Substitutions in a minibinder against a Kingella surface-adhesin E family protein

The starting design was a 67-residue minibinder that rested three helices and a connecting loop against its target, a surface-adhesin E family protein from Kingella. All complexes described here were modelled, so the outcomes drawn from them are predictions, not measurements.

Target sequence: MKKLSVLLCLLGLSGTGWAESLIIIGITNDGVLYGDLSSRTPNRAWFVYNYTKPQKLPFNPRKFYTQVKFYVEINCSTRQLAILTSISYSRSGRVIDNQTPQYPQLSYVTPGTWGEDMYQFVCHSYPQ

Starting design: EIDFEKFSEEELAELLRFFKKNPGKYSTDMLLAVVDAARKRVGRDGSPHIVLLHLAFYKLYQQSKQQ

Structure prediction before any mutation:
Amino acid sequence: MKKLSVLLCLLGLSGTGWAESLIIIGITNDGVLYGDLSSRTPNRAWFVYNYTKPQKLPFNPRKFYTQVKFYVEINCSTRQLAILTSISYSRSGRVIDNQTPQYPQLSYVTPGTWGEDMYQFVCHSYPQ
Amino acid sequence: EIDFEKFSEEELAELLRFFKKNPGKYSTDMLLAVVDAARKRVGRDGSPHIVLLHLAFYKLYQQSKQQ
């Protein structure tokens, strides 16, 4: 039996609604990428990336973020993705940056990268 | 020519800060080249940092086109 308690230990004492609908779709050396099952549509989903250590905000290096949420649209036939919304959070959970571009720009998904994990999550319902 | 795709995320962050403080020191063509280089990395890199950089450069580009 794969234990949800192992997932909760990796996320601390997280019992929030987001934690219950999030599944791990990628692990890197600096963080964990999650896909949100409750928001997944045939061409869109929310994703969460949690850093293990605080990161400097690129346009204001005095501010730090530990978590980013992305609303992503994927063209499954062309293997392209676009960021519709990006929200960055401090360690305390305060929103420190929020961007919604008027004309989201497409980029191609490269195999073996985080873009592939997001593509598989939306376009092939993987994992499950 | 400058290959912005080879810039580290920190170099891009420094460039972004420079552009924001010095709006007369770059062309819209140069800015678009940076936007495009960052855009290509969004689906490639395993870091949300590149997403934030791309979106910030793109916003700056859109503002520069309104002149």
């Amino acid at each position: 039996m794969k234990k949800l308690s192992v997932l909760l230990c990796l996320l601390g004492l997280s019992g929030t609604g987001w934690a219950e609908s999030l599944i791990i779709i990628g692990i890197t050396n600096d963080g964990v990428l999650y896909g949100d099952l409750s928001s997944r549509t045939p061409n869109r989903a929310w994703f969460v990336y949690n850093y293990t250590k605080p990161q400097k905000l690129p346009f204001n290096p005095r501010k730090f973020y530990t978590q980013v949420k992305f609303y992503v649209e994927i063209n499954c036939s062309t293997r392209q993705l676009a960021i519709l919304t990006s929200i960055s959070y401090s360690r305390s959970g305060r929103v420190i940056d929020n961007q919604t571009p008027q004309y989201p720009q497409l980029s191609y998904v490269t195999p073996g990268t985080w873009g592939e994990d997001m593509y598989q999550f939306v376009c092939h319902s993987y994992p499950q | 020519e400058i290959d912005f795709e080879k810039f580290s995320e920190e170099e891009l962050a420094e460039l972004l800060r420079f552009f924001k403080k010095n709006p007369g020191k770059y062309s819209t063509d140069m800015l678009l080249a940076v936007v495009d280089a960052a855009r290509k990395r969004v689906g490639r890199d395993g870091s949300p940092h590149i997403v934030l950089l791309h979106l910030a450069f793109y916003k700056l580009y859109q503002q520069s086109k309104q002149q």

Helix 3 supplied much of the interface. Its P48 and V51 sat in a largely aromatic target patch including Y49, Y51, F70, I83 and W114, while its L55 and Y58 reached target P101. Helix 1 lay against the target loop bearing P58 and F59. The end of helix 2 and binder G43 hydrogen-bonded to the target stretch from L106 to W114.

The first variant carried Q62F, at a helix 3 position with no steady target contact. It underperformed the starting design in silico by a wide margin and had no reliable pose. The original contacts did not explain why.

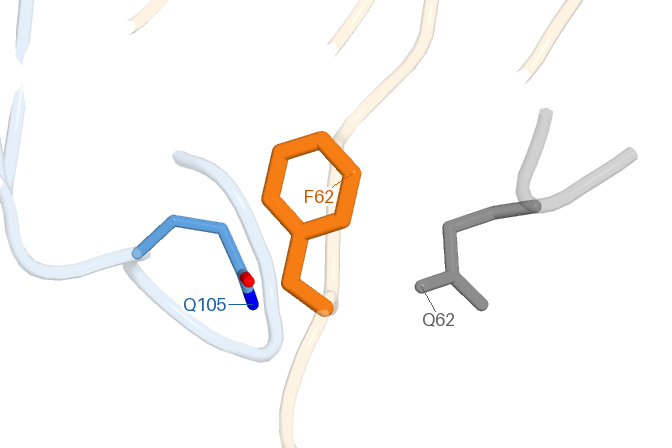
Binder Q62F overlaid on the earlier pose near target Q105, with the old side chain gray, the new one orange and target residues blue. Only one of the repeated predictions is pictured each time, with dashes for its possible hydrogen bonds; the discussion ignores those that don't recur across predictions.

Next, S47D changed a loop serine that grazed target Y51 and W114, and A56L a helix 3 alanine packed against target F59. The pair underperformed heavily in silico, with no dependable placement. Charge beside aromatic rings or crowding at F59 could have been responsible.

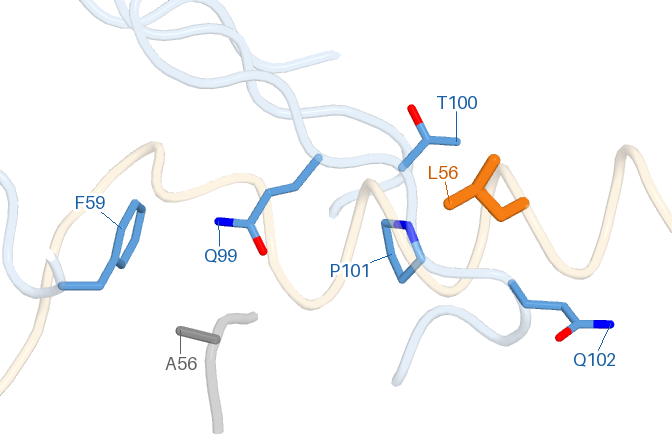
Binder A56L overlaid near target F59, Q99 and P101.

A13F and L55Y put aromatic rings where helix 1 met target P58 and helix 3 met target Q99 and P101. In silico, this variant greatly underperformed the start. Its pose was uncertain, perhaps because one or both rings were too large for these packed sites.

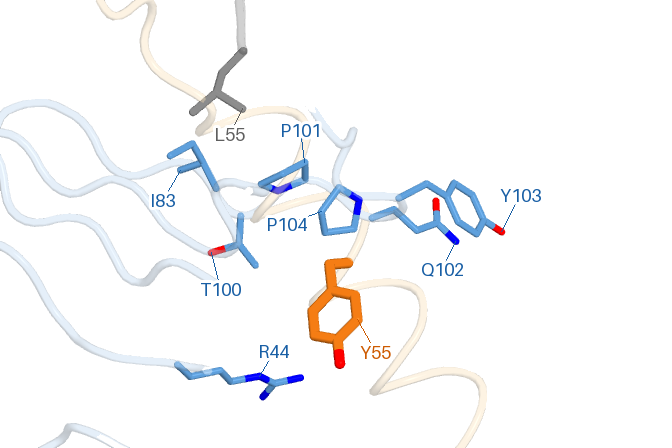
Binder L55Y overlaid near target I83, P101 and Y103.

V35F enlarged a helix 2 valine that made no consistent contact. It outperformed the start in silico and became the best design so far. The phenylalanine packed against target Q105, and the backbones of binder R39 and K40 gained hydrogen bonds to target S107. Some contacts were lost, including that of binder H54 with Q105, but the ring's longer reach probably helped seat helix 2.

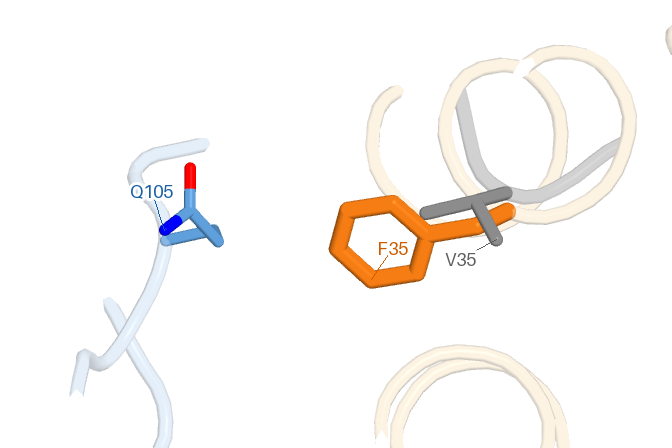
Binder V35F beside target Q105.

On that background, S47T was combined with Q62F. The serine had lightly touched target Y51 and W114, and the glutamine target Q102 and Y103. The pair outperformed the best design so far in silico, and both were kept. Neither new side chain made much contact, but binder P48 and V51 gained packing on target F70, and binder H54 returned to target Q105. Since Q62F alone had fared badly, its effect apparently depended on binder F35, T47 or both.

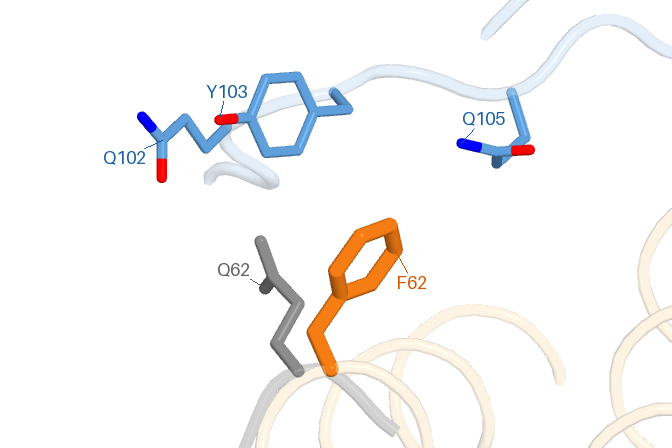
Binder Q62F beside target Q102, Y103 and Q105.

P48L replaced the helix 3 proline nestled among target Y49, Y51, V68, F70 and W114, while F62Y altered a ring that brushed target Q105. The variant underperformed severely in silico and could not be placed reliably. Losing the compact proline seemed the likelier cause, although it was not isolated.

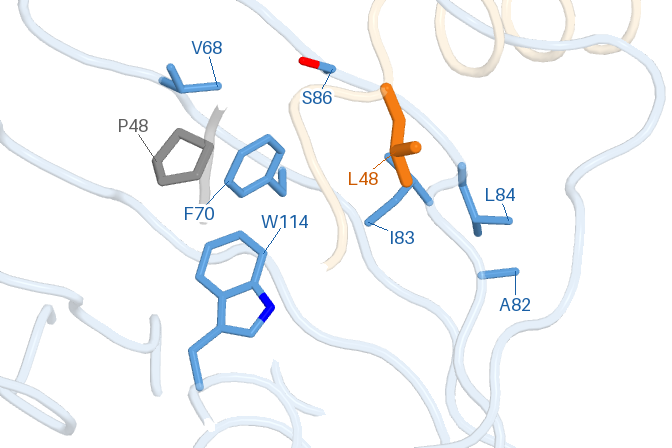
Binder P48L overlaid near target V68, F70 and W114.

R44A shortened the loop arginine that lay against target T110. It underperformed by a large margin in silico, leaving no credible pose. In this background, the arginine may have helped hold the binder loop in shape.

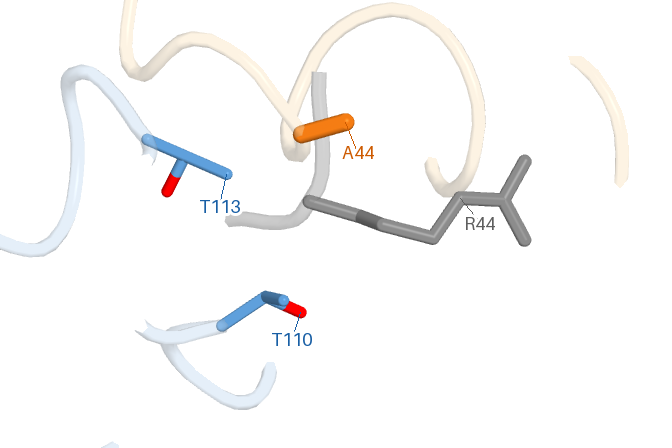
Binder R44A overlaid near target T110 and T113.

K40H and G43A changed two residues whose backbones hydrogen-bonded to target S107; the glycine also bonded to target T110 and T113. Together they greatly underperformed in silico. Binder A43 found new contacts with target L81, V109 and G115, but both positions lost their bonds to S107, and the T110 bond disappeared. Glycine permits backbone shapes that alanine disfavors, so the added methyl group may have shifted the loop.

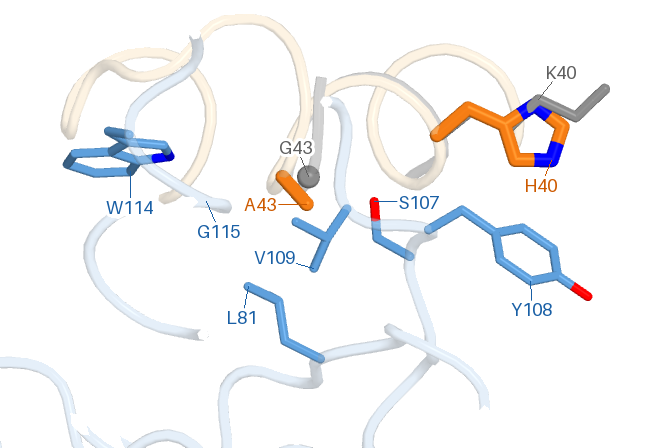
Binder G43A and K40H near target L81, S107, V109 and G115.

P48L, H49S and Y58I came together in helix 3. The proline had occupied the aromatic patch, the histidine had hydrogen-bonded to target Q55 and Y65, and the tyrosine had covered target P101, Y103 and Q105. The combination underperformed sharply in silico and lacked a settled pose. With several anchoring sites altered, no single substitution could be blamed.

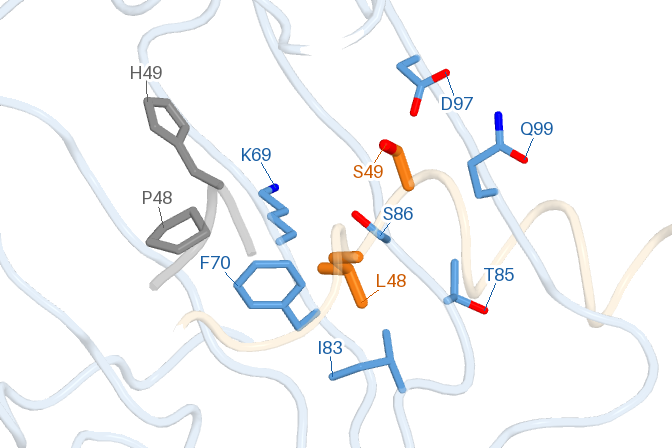
Binder H49S and P48L overlaid near target F70, I83 and S86.

L55V trimmed the leucine that rested on target Q99 and P101. In silico, it underperformed the best design so far by a wide margin. Valine still reached Q99 but not P101, and binder P48 lost target F70. The shorter, beta-branched side chain probably could not span the site.

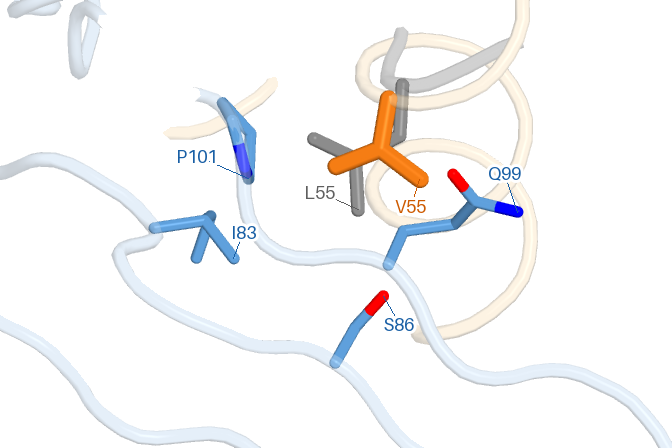
Binder L55V beside target I83, Q99 and P101.

H49E put an acid in place of the histidine that packed against and hydrogen-bonded to target Q55 and Y65. It underperformed heavily in silico, and no trustworthy pose emerged. Loss of the ring, the new negative charge or both may have mattered.

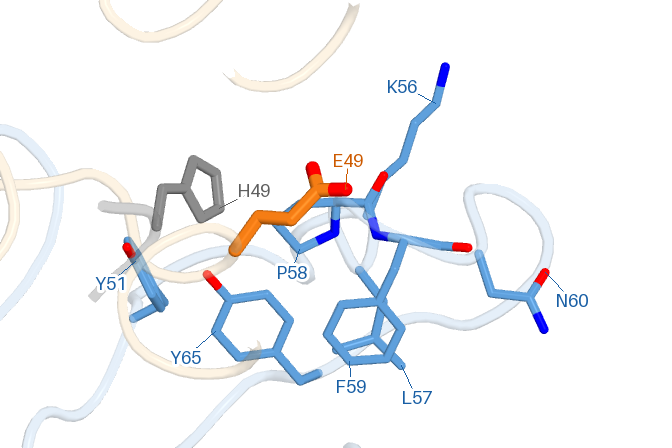
Binder H49E overlaid near target Y51, P58 and Y65.

Another variant combined K20I, L55Y and F62Y. The helix 1 lysine had skimmed target F59, the leucine had packed on target Q99 and P101, and the phenylalanine had grazed target Q105. The set greatly underperformed in silico, with its placement unresolved. Both tyrosines had appeared in earlier unsuccessful variants, though never alone; crowding at binder position 55 was one plausible cause.

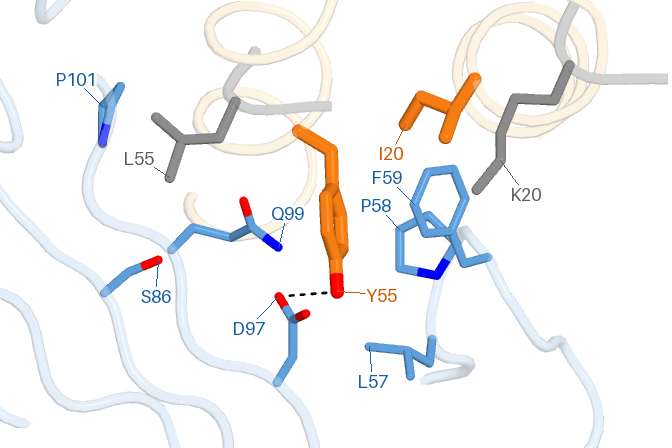
Binder L55Y and K20I near target F59, Q99 and P101.

Y58R replaced the tyrosine that lay across target P101, Y103 and Q105 and bonded to the backbones of target Q102 and Y103. The result underperformed severely in silico. Arginine retained only the P101 packing and the Y103 bond, suggesting that a long, charged chain was a poor substitute for the ring.

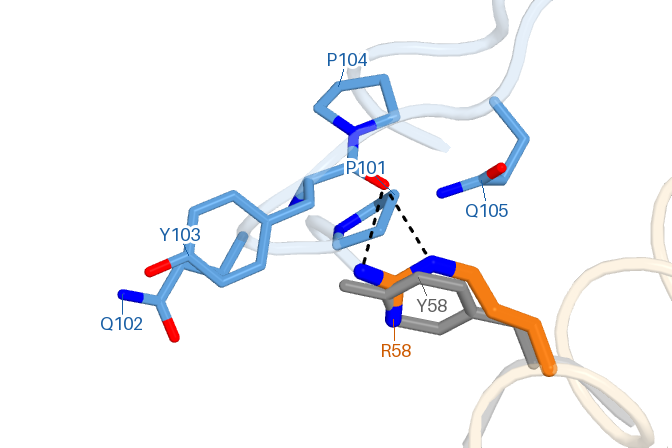
Binder Y58R beside target P101, Y103 and Q105.

R41S, D45F and T47Y changed lightly engaged residues, the first near target S107 and the others near target W114. This variant underperformed by a large margin in silico and yielded no convincing pose. The sparse original contacts explained little, although two bulky rings might have distorted the binder loop.

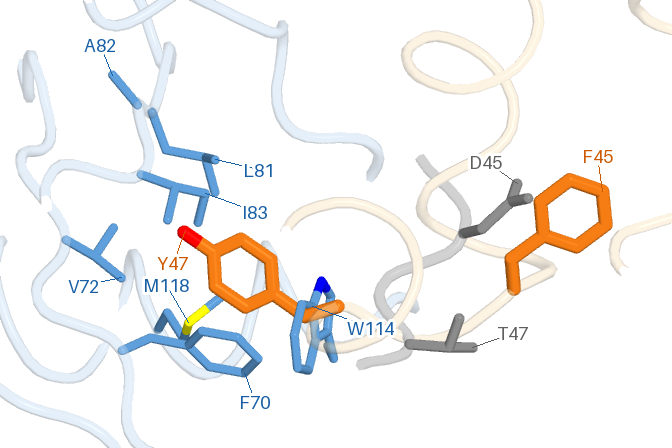
Binder T47Y and D45F overlaid near target F70, I83 and W114.

R44T exchanged the loop arginine on target T110 for a small, branched residue. It greatly underperformed in silico, again without a reliable pose. Together with R44A, this suggested that the loop tolerated shortening here poorly when nothing else changed.

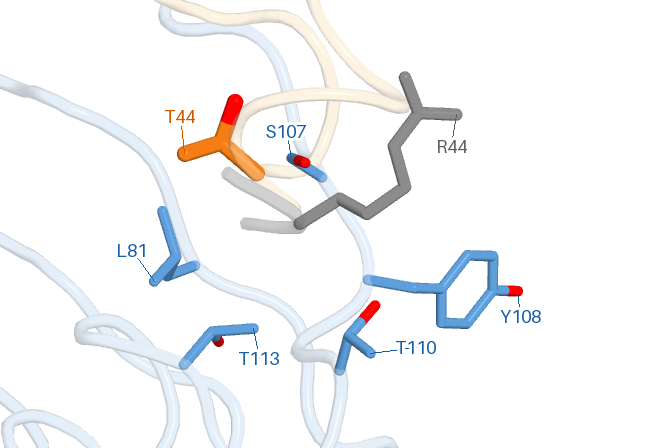
Binder R44T overlaid near target S107, T110 and T113.

R44A was then combined with D45E and Y58N. The arginine had rested on target T110, the aspartate had brushed target W114, and the tyrosine had packed on target P101, Y103 and Q105. This variant outperformed the best design so far in silico, and all three substitutions were carried forward.

Binder A44 still touched T110, the backbone of binder E45 hydrogen-bonded to W114, and binder N58 kept the bond to the Y103 backbone while giving up the ring's packing. Binder T47 gained target Y49 and Y51, and binder K20 gained target F59, although binder P48 lost target F70 and binder H49 lost target Q55. Because R44A alone had done so poorly, D45E, Y58N or both presumably compensated, perhaps by letting the loop settle differently.

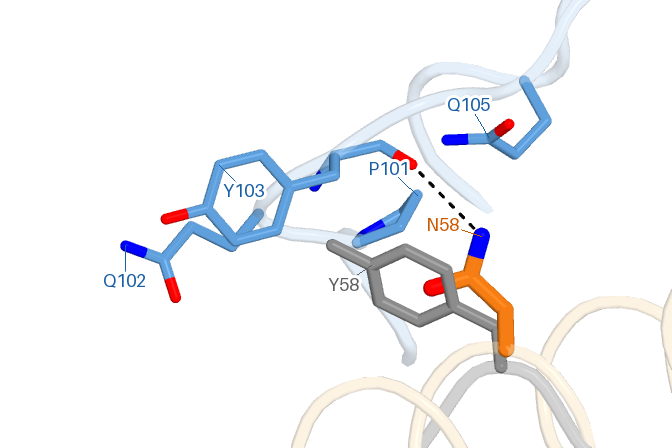
Binder Y58N beside target P101, Y103 and Q105.

H49E was tried on this new background, where the histidine packed on target P58 and hydrogen-bonded to target Y65 and, through its backbone, target Y51. It again underperformed heavily in silico, with no dependable pose. The repeat suggested that glutamate suited this largely nonpolar site poorly.

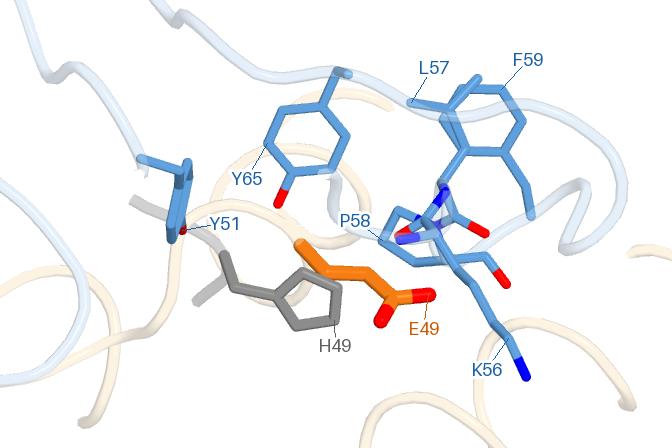
Binder H49E overlaid near target Y51, P58 and Y65.

R39S, E45S and Q66N were made together. The arginine had packed on target Q105 and bonded to the target L106 backbone, the glutamate's backbone had bonded to target W114, and the glutamine had grazed target Q102. The variant underperformed in silico, though less drastically than the other rejected ones. Binder S39 made a backbone hydrogen bond to target S107, but the arginine's contacts and the W114 bond were gone, and either loss could have contributed.

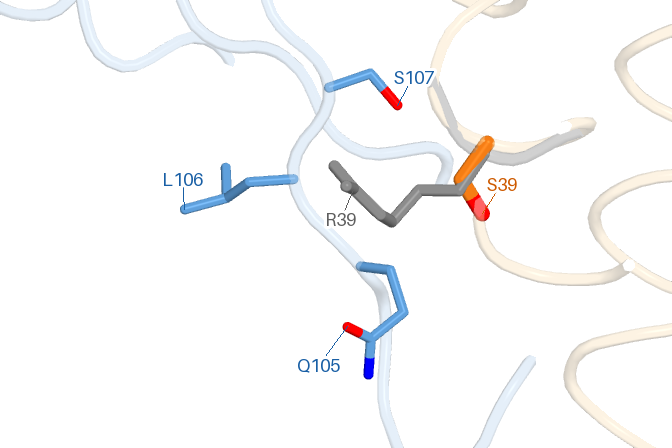
Binder R39S beside target Q105, L106 and S107.

The best design overall carried V35F, R44A, D45E, S47T, Y58N and Q62F. It far outperformed the starting design in silico, and its interface was predicted with confidence.

Final design: EIDFEKFSEEELAELLRFFKKNPGKYSTDMLLAVFDAARKRVGAEGTPHIVLLHLAFNKLYFQSKQQ

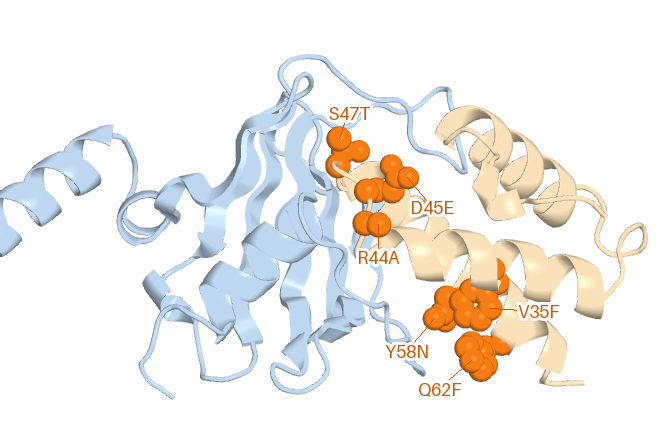
The whole final complex, with the target pale blue, the binder pale orange and side chains that differ from the start as orange spheres.

For this target, the predictions favor a binder whose helix 3 fits closely: compact P48 and V51 against target W114 and its neighbors, histidine at 49 beside target Y65, and leucine at 55 spanning target Q99 and P101. Binder A13, L16, L52 and L53 supply nonpolar cover for the target loop around P58. The models also favor glycine at binder position 43 for backbone hydrogen bonds, phenylalanine at 35 against target Q105, and probably arginine at 39. Binder T47 with F62, and A44 with E45 and N58, are supported only as groups. The predictions argue against glutamate at binder position 49, valine at 55, arginine at 58 and shortening R44 alone. Less certainly, because these came in combinations, they also argue against replacing binder G43 or P48 and against adding bulk at positions 55 and 56.